Tuning a minibinder against a bacterial RES domain-containing protein

The target, a bacterial RES domain-containing protein, has this sequence: MNSSQHVYEIRPRKDRRGVDLISDALPFGRLWYVEPNAISNAVGYAKFRSRSHDAVIRIYDEAANVIETHEHAGDFREW

The starting binder, 91 residues long, has this one: SLLSKKELKKIIKFLSKLIKEIKSPIIKAAPKMIRQIMRAMLNGDYFSRYEEIELLKASVEDLEGVKPFVSEKNKIEINGYISLLEKAINQ

The predicted pose of the binder on its target:
């Protein structure tokens, strides 16, 4: 059966107050997190939200380079 | 806002307690996101009625997902807040 992978992007906010969490798997395609721990909180939420789906989470720097990638299969259980 | 200021303050306080009790960074992320949403509503940030309903529905889904990982006392409190949110969604 065709099951699409959930794709998340975590990008620095231009106001430097945190990051945006961007995905079609989110209610409005976008949520945001403030510092401190904005990146780790965004990663945690993406993993929680898509715990039953194949997922990839890409973290970008301000120059739009991917600096970190997290990936899991749809039977993710490391809570 | 579909929730009163009093209701928002109560759920924010409960979520803060729940966040302190949960050890998993992944499970903890759910009440942290819900709390950020509730704080935005309390602070008067603009949401359309449609956006507010969708954010409350997402909050209910996240609270349901947290229940297996918390104490029985916290499950009871979560069920109470789920009922509150569902009432707000359907008003």
């Amino acid at each position: 059966m065709n099951s699409s992978q959930h794709v998340y992007e975590i990008r620095p906010r231009k106001d430097r107050r945190g990051v945006d969490l961007i995905s079609d798997a989110l209610p409005f395609g976008r949520l945001w997190y403030v510092e401190p721990n904005a990146i780790s909180n965004a990663v945690g939420y993406a993993k929680f939200r898509s715990r039953s789906h194949d997922a990839v989470i890409r973290i970008y720097d301000e120059a739009a380079n991917v600096i970190e990638t997290h990936e899991h299969a749809g039977d993710f259980r490391e809570w | 806002s579909l929730l009163s200021k009093k209701e928002l303050k109560k759920i924010i306080k409960f979520l803060s307690k729940l966040i302190k009790e949960i050890k998993s960074p992944i499970i903890k992320a759910a009440p942290k996101m819900i709390r950020q949403i509730m704080r935005a509503m309390l602070n008067g940030d603009y949401f359309s009625r449609y956006e507010e309903i969708e954010l409350l529905k997402a909050s209910v889904e996240d609270l349901e997902g947290v229940k297996p990982f918390v104490s029985e006392k916290n499950k009871i409190e979560i069920n109470g807040y789920i009922s509150l949110l569902e009432k707000a969604i359907n008003q």

The target's site includes a helical face bearing Asn41, Gly44, Tyr45, Lys47, Phe48 and Arg49, a strand from Leu31 to Val34, and loops carrying Phe28, Phe76 and Trp79. The binder meets it mainly with its second and third helices.

All structures and binding changes here are a computer model's predictions, not measurements. Every swap is made in the binder, and each mutant is compared with the template, the best design up to that point.

1. Is the Lys32→Arg, Tyr50→Thr, Glu54→Leu mutant a stronger binder? No, it is predicted to bind about as well, so the template stays. Arg32 only grazes the target's Asn41, to which lysine made a hydrogen bond. In the third helix, Thr50 gives up tyrosine's faint contact with the target's Phe28, while Leu54 lies against that ring as glutamate did. The changes may each matter little, or they may cancel.

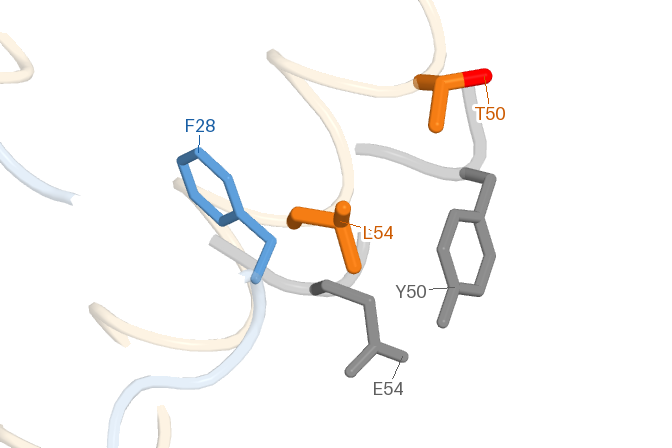
Glu54→Leu and Tyr50→Thr near the target's Phe28, with old side chains gray, new ones orange and target residues blue. These views use one predicted model apiece and draw its polar contacts as dashes; the text counts only contacts that most of the models share.

2. How do Asp62→Glu, Val66→Leu and Phe69→Leu alter the interaction? It is predicted to be greatly diminished. Glu62 keeps aspartate's hydrogen bond to the target's Tyr45 and salt bridge to Arg49, but the binder's positions 62, 66 and 27 all lose the target's Phe48. Leu69 still touches the target's Trp79. Despite new contacts along the target's strand, the longer side chains at 62 and 66 may spoil the fit around Phe48.

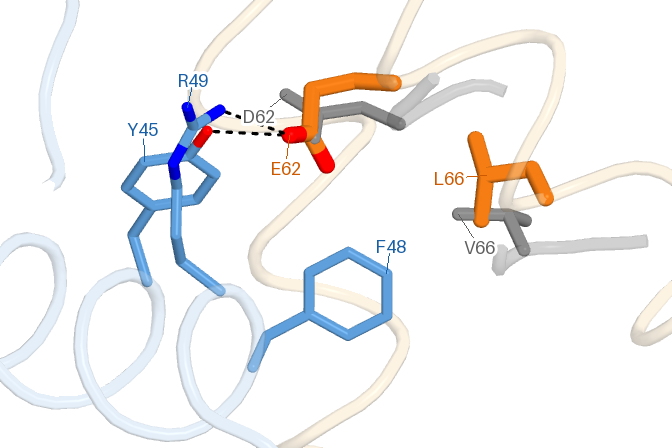
Asp62→Glu and Val66→Leu beside the target's Tyr45, Phe48 and Arg49.

3. Do Ile26→Val, Glu51→Gln and Phe69→Tyr impair binding? No, they are predicted to improve it, and this mutant becomes the template. Val26, in the second helix, keeps the target's Lys47, Phe48 and Trp79 but no longer reaches Phe76. Gln51 sheds a charge while staying against the target's Phe28, and Tyr69 keeps an aromatic ring on the target's Trp79. Such similar contacts do not explain the gain or single out a swap.

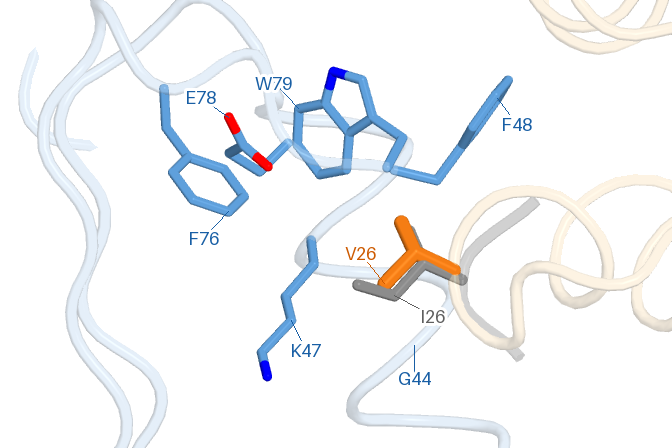
Ile26→Val among the target's Lys47, Phe48, Phe76 and Trp79.

4. Can you tell whether Ser24→Met, Ile27→Arg and Asp62→Trp improve or worsen binding? They worsen it sharply in the prediction, which finds no reliable placement for the binder. In the template, Ser24 brushes the target's Trp79, Ile27 rests on its Phe48 and Trp79, and Asp62 bonds to its Tyr45 and Arg49. Putting a charge against the rings and replacing the acid with a bulky indole could each be costly.

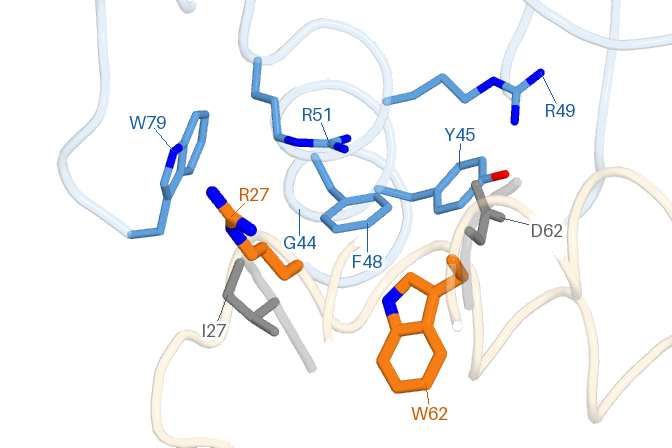
Ile27→Arg and Asp62→Trp laid onto the template's pose, near the target's Tyr45, Phe48, Arg49 and Trp79.

5. Is the Ser24→Tyr, Val26→Ile, Tyr50→Phe mutant an upgrade? No, it is a predicted downgrade. Tyr24, in a loop, loses serine's light touch on the target's Trp79. Ile26 meets the same target residues as valine, and Phe50 lies on the target's Phe28 as tyrosine does in this template. Elsewhere, the binder's Lys32 loses its hydrogen bond to the target's Asn41, so a small shift in seating may be involved.

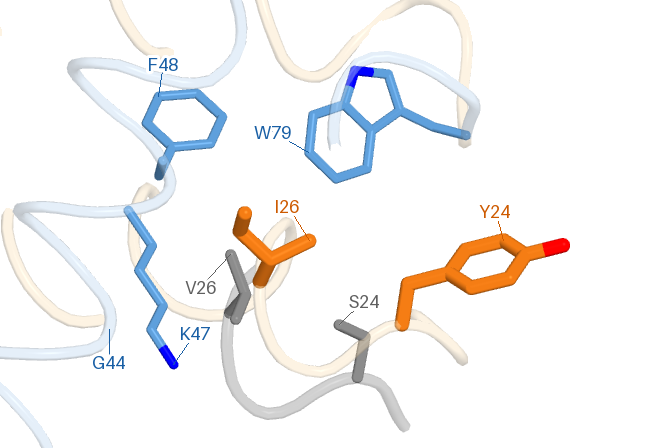
Val26→Ile and Ser24→Tyr near the target's Lys47, Phe48 and Trp79.

6. Is the Gln36→Thr, Met41→Ile, Ser59→Asp mutant a stronger binder? No, it is predicted to be weaker. Gln36, in the second helix, leans on the target's Trp32 and hydrogen-bonds to its backbone. Threonine does neither, perhaps because its hydroxyl cannot reach far enough. The binder's positions 41 and 59 have no lasting target contact before or after, making position 36 the likeliest cause.

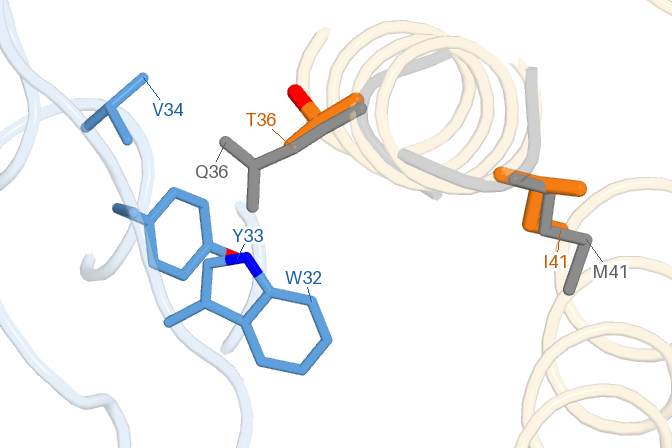
Gln36→Thr and Met41→Ile, with the target's Trp32, Tyr33 and Val34.

7. How do Gln36→Pro, Phe47→Tyr and Asp62→Lys alter the interaction? It is predicted to be severely diminished, with no dependable complex. Proline cannot donate the hydrogen bond that Gln36 makes to the target's Trp32, and it tends to disrupt helices. Lys62 would set a positive charge beside the target's positive Arg49. Either could mask the effect of adding a hydroxyl to the binder's Phe47, a loop residue touching the target's Trp32.

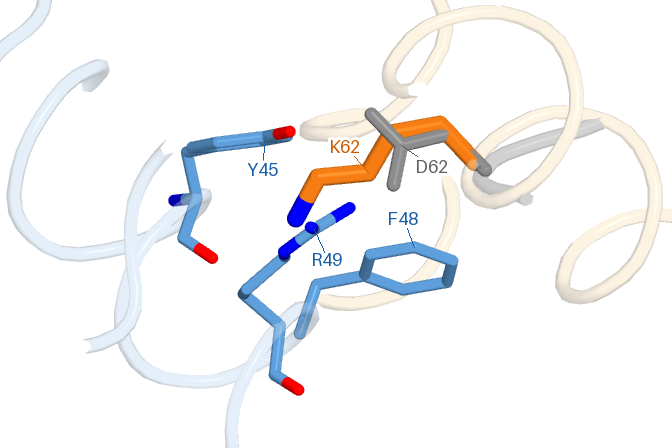
Asp62→Lys laid onto the template's pose, beside the target's Tyr45, Phe48 and Arg49.

8. Do Val26→Thr, Ala29→Glu and Asp62→Phe impair binding? Yes, predicted binding is badly impaired, and the binder's position becomes uncertain. Thr26 brings a hydroxyl to a largely nonpolar contact with the target's Phe48 and Trp79. Ala29 sits against the target's Gly44 and Tyr45, where a glutamate probably lacks room. Phe62 can make neither of aspartate's polar bonds.

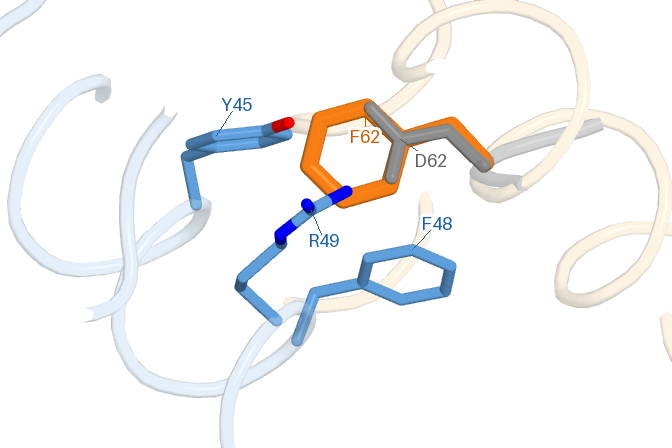
Asp62→Phe laid onto the template's pose, with the target's Tyr45, Phe48 and Arg49.

9. Do Ala30→Leu, Ile37→Val and Ala40→Leu improve or worsen binding? They are predicted to worsen it. Along the second helix, Leu30 adds the target's Tyr45 to alanine's contact with Phe48, Val37 loses a faint touch on the target's Trp32, and Leu40 stays on that residue. The binder's Gln36 gains contacts along the target's strand, but its Asp62 and Val66 lose the target's Phe48. Leu30 may be crowding them out, so added contacts need not mean a better fit.

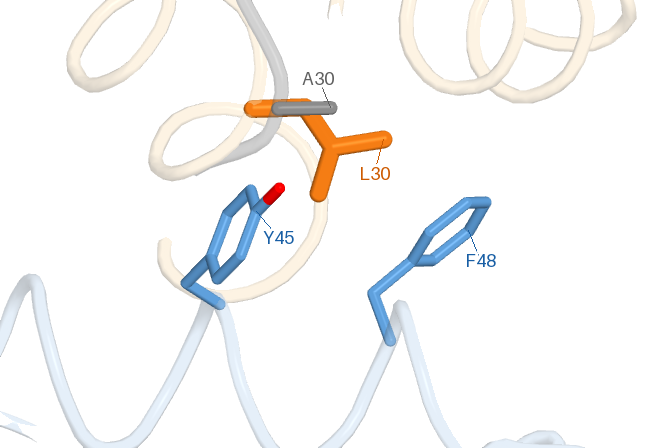
Ala30→Leu beside the target's Tyr45 and Phe48.

10. Is the Ala29→Met, Asp62→Phe, Tyr69→Ile mutant an upgrade? No, it is a steep predicted downgrade, without a trustworthy binding arrangement. Methionine needs much more space than Ala29 occupies over the target's Gly44, Phe62 removes the salt bridge to the target's Arg49, and Ile69 takes away a ring that lies on the target's Trp79. Their separate costs cannot be told apart.

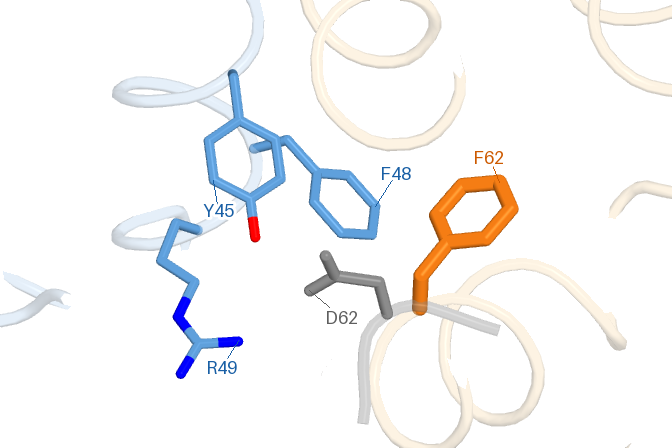
Asp62→Phe laid onto the template's pose, next to the target's Tyr45, Phe48 and Arg49.

11. Is the Ala29→Ile, Tyr50→Met, Asp62→Leu mutant a stronger binder? No, it is predicted to be far weaker and cannot be placed with confidence. Leucine resembles aspartate in shape but cannot hydrogen-bond to the target's Tyr45 or pair with its Arg49. Meanwhile, Ile29 brings branched bulk to the close approach at the target's Gly44, and Met50 replaces a ring that rests on the target's Phe28.

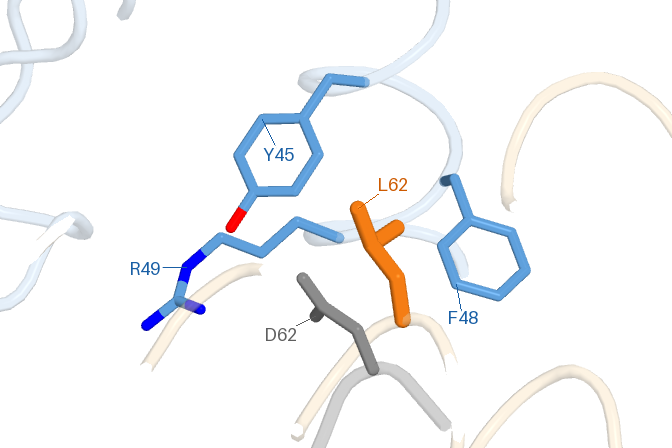
Asp62→Leu with the target's Tyr45, Phe48 and Arg49.

12. How do Val26→Leu, Met33→Lys and Val66→Trp alter the interaction? It is greatly diminished in the model. Leu26 keeps the target's Lys47 and gains Gly44, but leaves Phe48 and Trp79. Met33 nestles among the target's Leu31, Tyr33 and Tyr45; lysine loses Tyr45 and bonds to the target's Trp32 backbone, while the binder's Gln36 loses its own bond there. Trp66 still touches the target's Phe48. Lost nonpolar packing and a charge in a greasy patch are plausible causes.

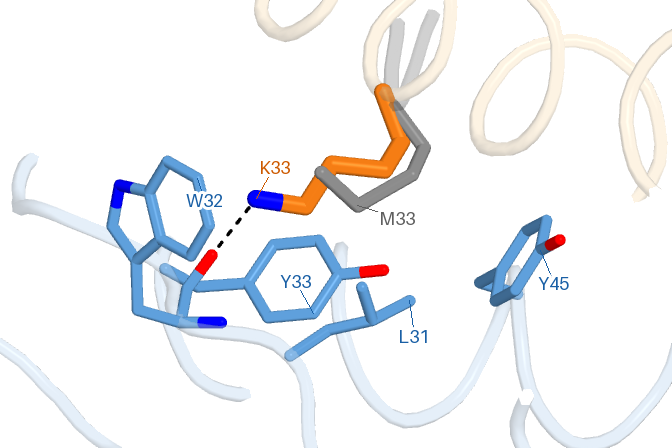
Met33→Lys among the target's Leu31, Trp32, Tyr33 and Tyr45.

13. Do Ile11→Thr, Gln36→Asn and Met41→Ile impair binding? No, they are predicted to improve it, and this mutant becomes the template. Asn36 keeps both the packing on the target's Trp32 and the hydrogen bond to its backbone, while the backbone of the binder's Ala29 gains a hydrogen bond to the target's Tyr33. The shorter amide may let the helix settle closer. Thr11, in the first helix, and Ile41 make no persistent target contact, though either could contribute indirectly.

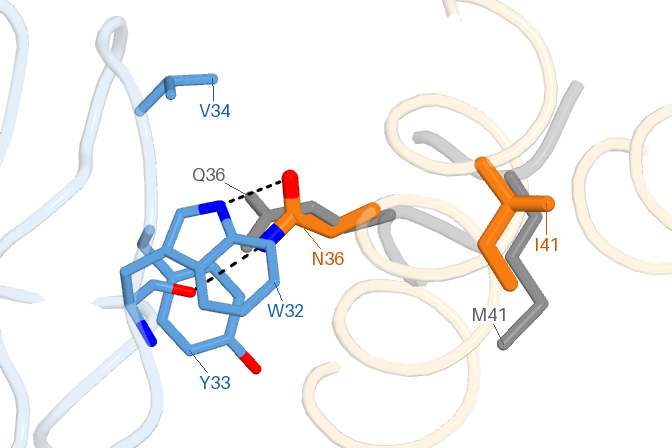
Gln36→Asn and Met41→Ile, with the target's Trp32, Tyr33 and Val34.

14. Do Ala29→Lys, Tyr50→Met and Glu61→Val improve or worsen binding? They worsen predicted binding greatly, leaving no convincing complex even with the binder's Asp62 intact. Lysine would have to fit where Ala29 meets the target's Tyr33, Gly44 and Tyr45. Val61 cannot form glutamate's salt bridge to the target's Arg49, and Met50 removes an aromatic partner for the target's Phe28. Both crowding and the lost charge pair may contribute.

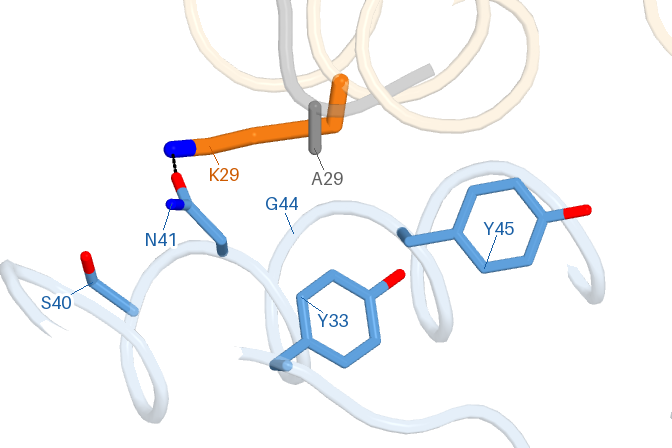
Ala29→Lys near the target's Tyr33, Asn41, Gly44 and Tyr45.

15. Is the Ala29→Met, Asp62→Asn, Tyr69→Trp mutant an upgrade? No, it is a large predicted downgrade, with no clear way of docking. Asparagine keeps aspartate's size but lacks the charge to pair with the target's Arg49. Met29 probably crowds the target's Gly44, and Trp69 replaces a tyrosine that in this template both packs against and hydrogen-bonds to the target's Trp79.

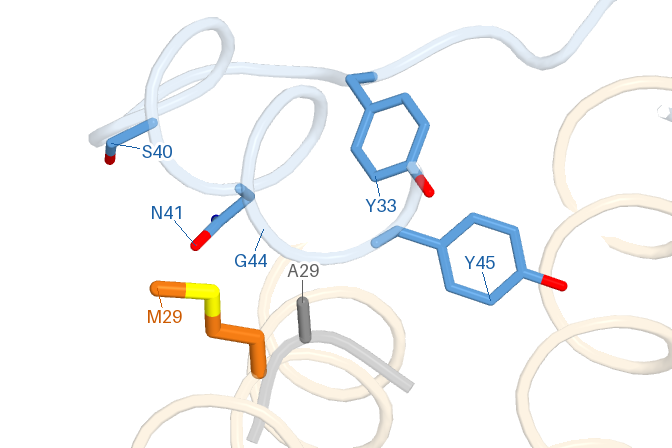
Ala29→Met near the target's Tyr33, Asn41, Gly44 and Tyr45.

16. Is the Ile27→Glu, Phe47→Tyr, Tyr50→Phe mutant a stronger binder? No, it is predicted to be much weaker. Glu27 loses isoleucine's hold on the target's Phe48 and Trp79, and the binder's Ser24 and Val26 also leave Trp79. Tyr47 comes off the target's Trp32, and Phe50 off its Phe28. Because Phe50 keeps that contact in mutant 5, the whole binder may be shifting, plausibly because a charge suits the aromatic patch poorly.

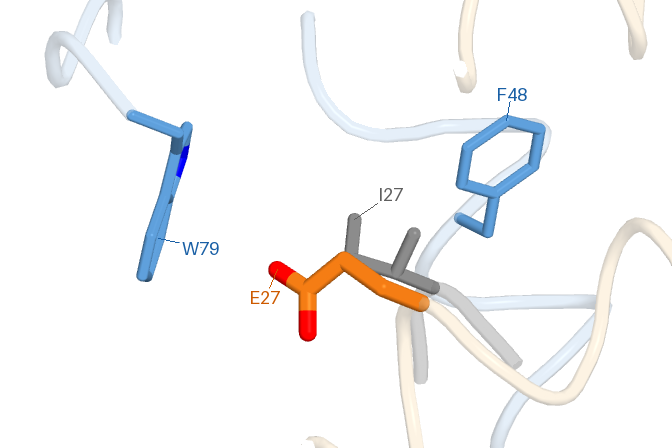
Ile27→Glu beside the target's Phe48 and Trp79.

17. How do Phe47→Pro, Glu61→Arg and Asp62→Gln alter the interaction? It is predicted to be severely diminished, and the binder finds no reliable seat. Both acids that pair with the target's Arg49 are gone, and Arg61 would be expected to repel it. Pro47 also removes the binder's ring from the target's Trp32 and may reshape its loop.

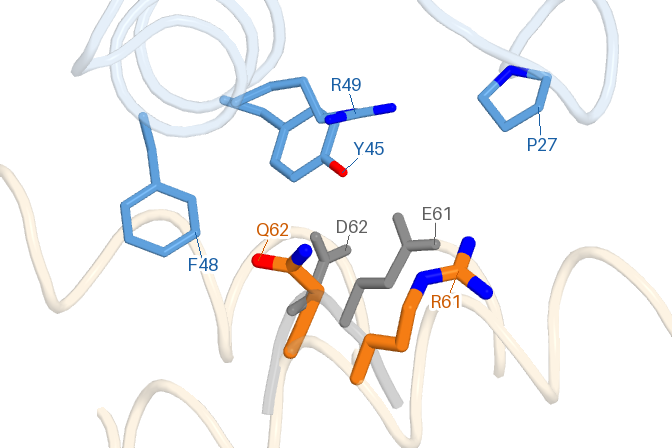
Asp62→Gln and Glu61→Arg near the target's Pro27, Tyr45, Phe48 and Arg49.

The best design overall is mutant 13, predicted to bind far better than the start. It carries Ile26→Val, Glu51→Gln and Phe69→Tyr from mutant 3, together with Ile11→Thr, Gln36→Asn and Met41→Ile, and its interface is modelled with confidence.

Its sequence is: SLLSKKELKKTIKFLSKLIKEIKSPVIKAAPKMIRNIMRAILNGDYFSRYQEIELLKASVEDLEGVKPYVSEKNKIEINGYISLLEKAINQ

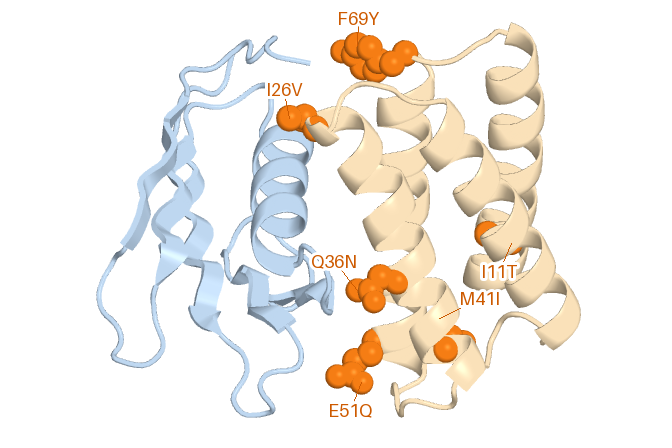
The whole final complex, with the target pale blue, the binder pale orange and side chains that differ from the start as orange spheres.

What does this target want from a binder? Since the swaps come in groups, the lessons for single positions are inferences. The predictions favor compact nonpolar side chains around the target's Phe48 and Trp79, supplied by the binder's Val26, Ile27, Ala30 and Val66, with Tyr69 adding a ring and a hydrogen bond at Trp79. They favor a small Ala29 over the target's Gly44 and an uncharged Met33 among its Leu31, Tyr33 and Tyr45. At position 36 they favor an amide that reaches the target's Trp32 backbone, asparagine in the best design, with the binder's Phe47 against the same residue. The binder's Tyr50, Gln51, Glu54 and Leu55 cover the target's Phe28, where there seems to be some tolerance for change.

The predictions also favor the binder's acidic Glu61 and Asp62 facing the target's Arg49, with Asp62 bonding to Tyr45 as well. Every mutant that replaces Asp62, even with glutamate, fares far worse in the model, as does every mutant that enlarges Ala29. Those changes are the ones to avoid, along with charges at binder positions 27 and 33 and extra bulk around the target's Phe48.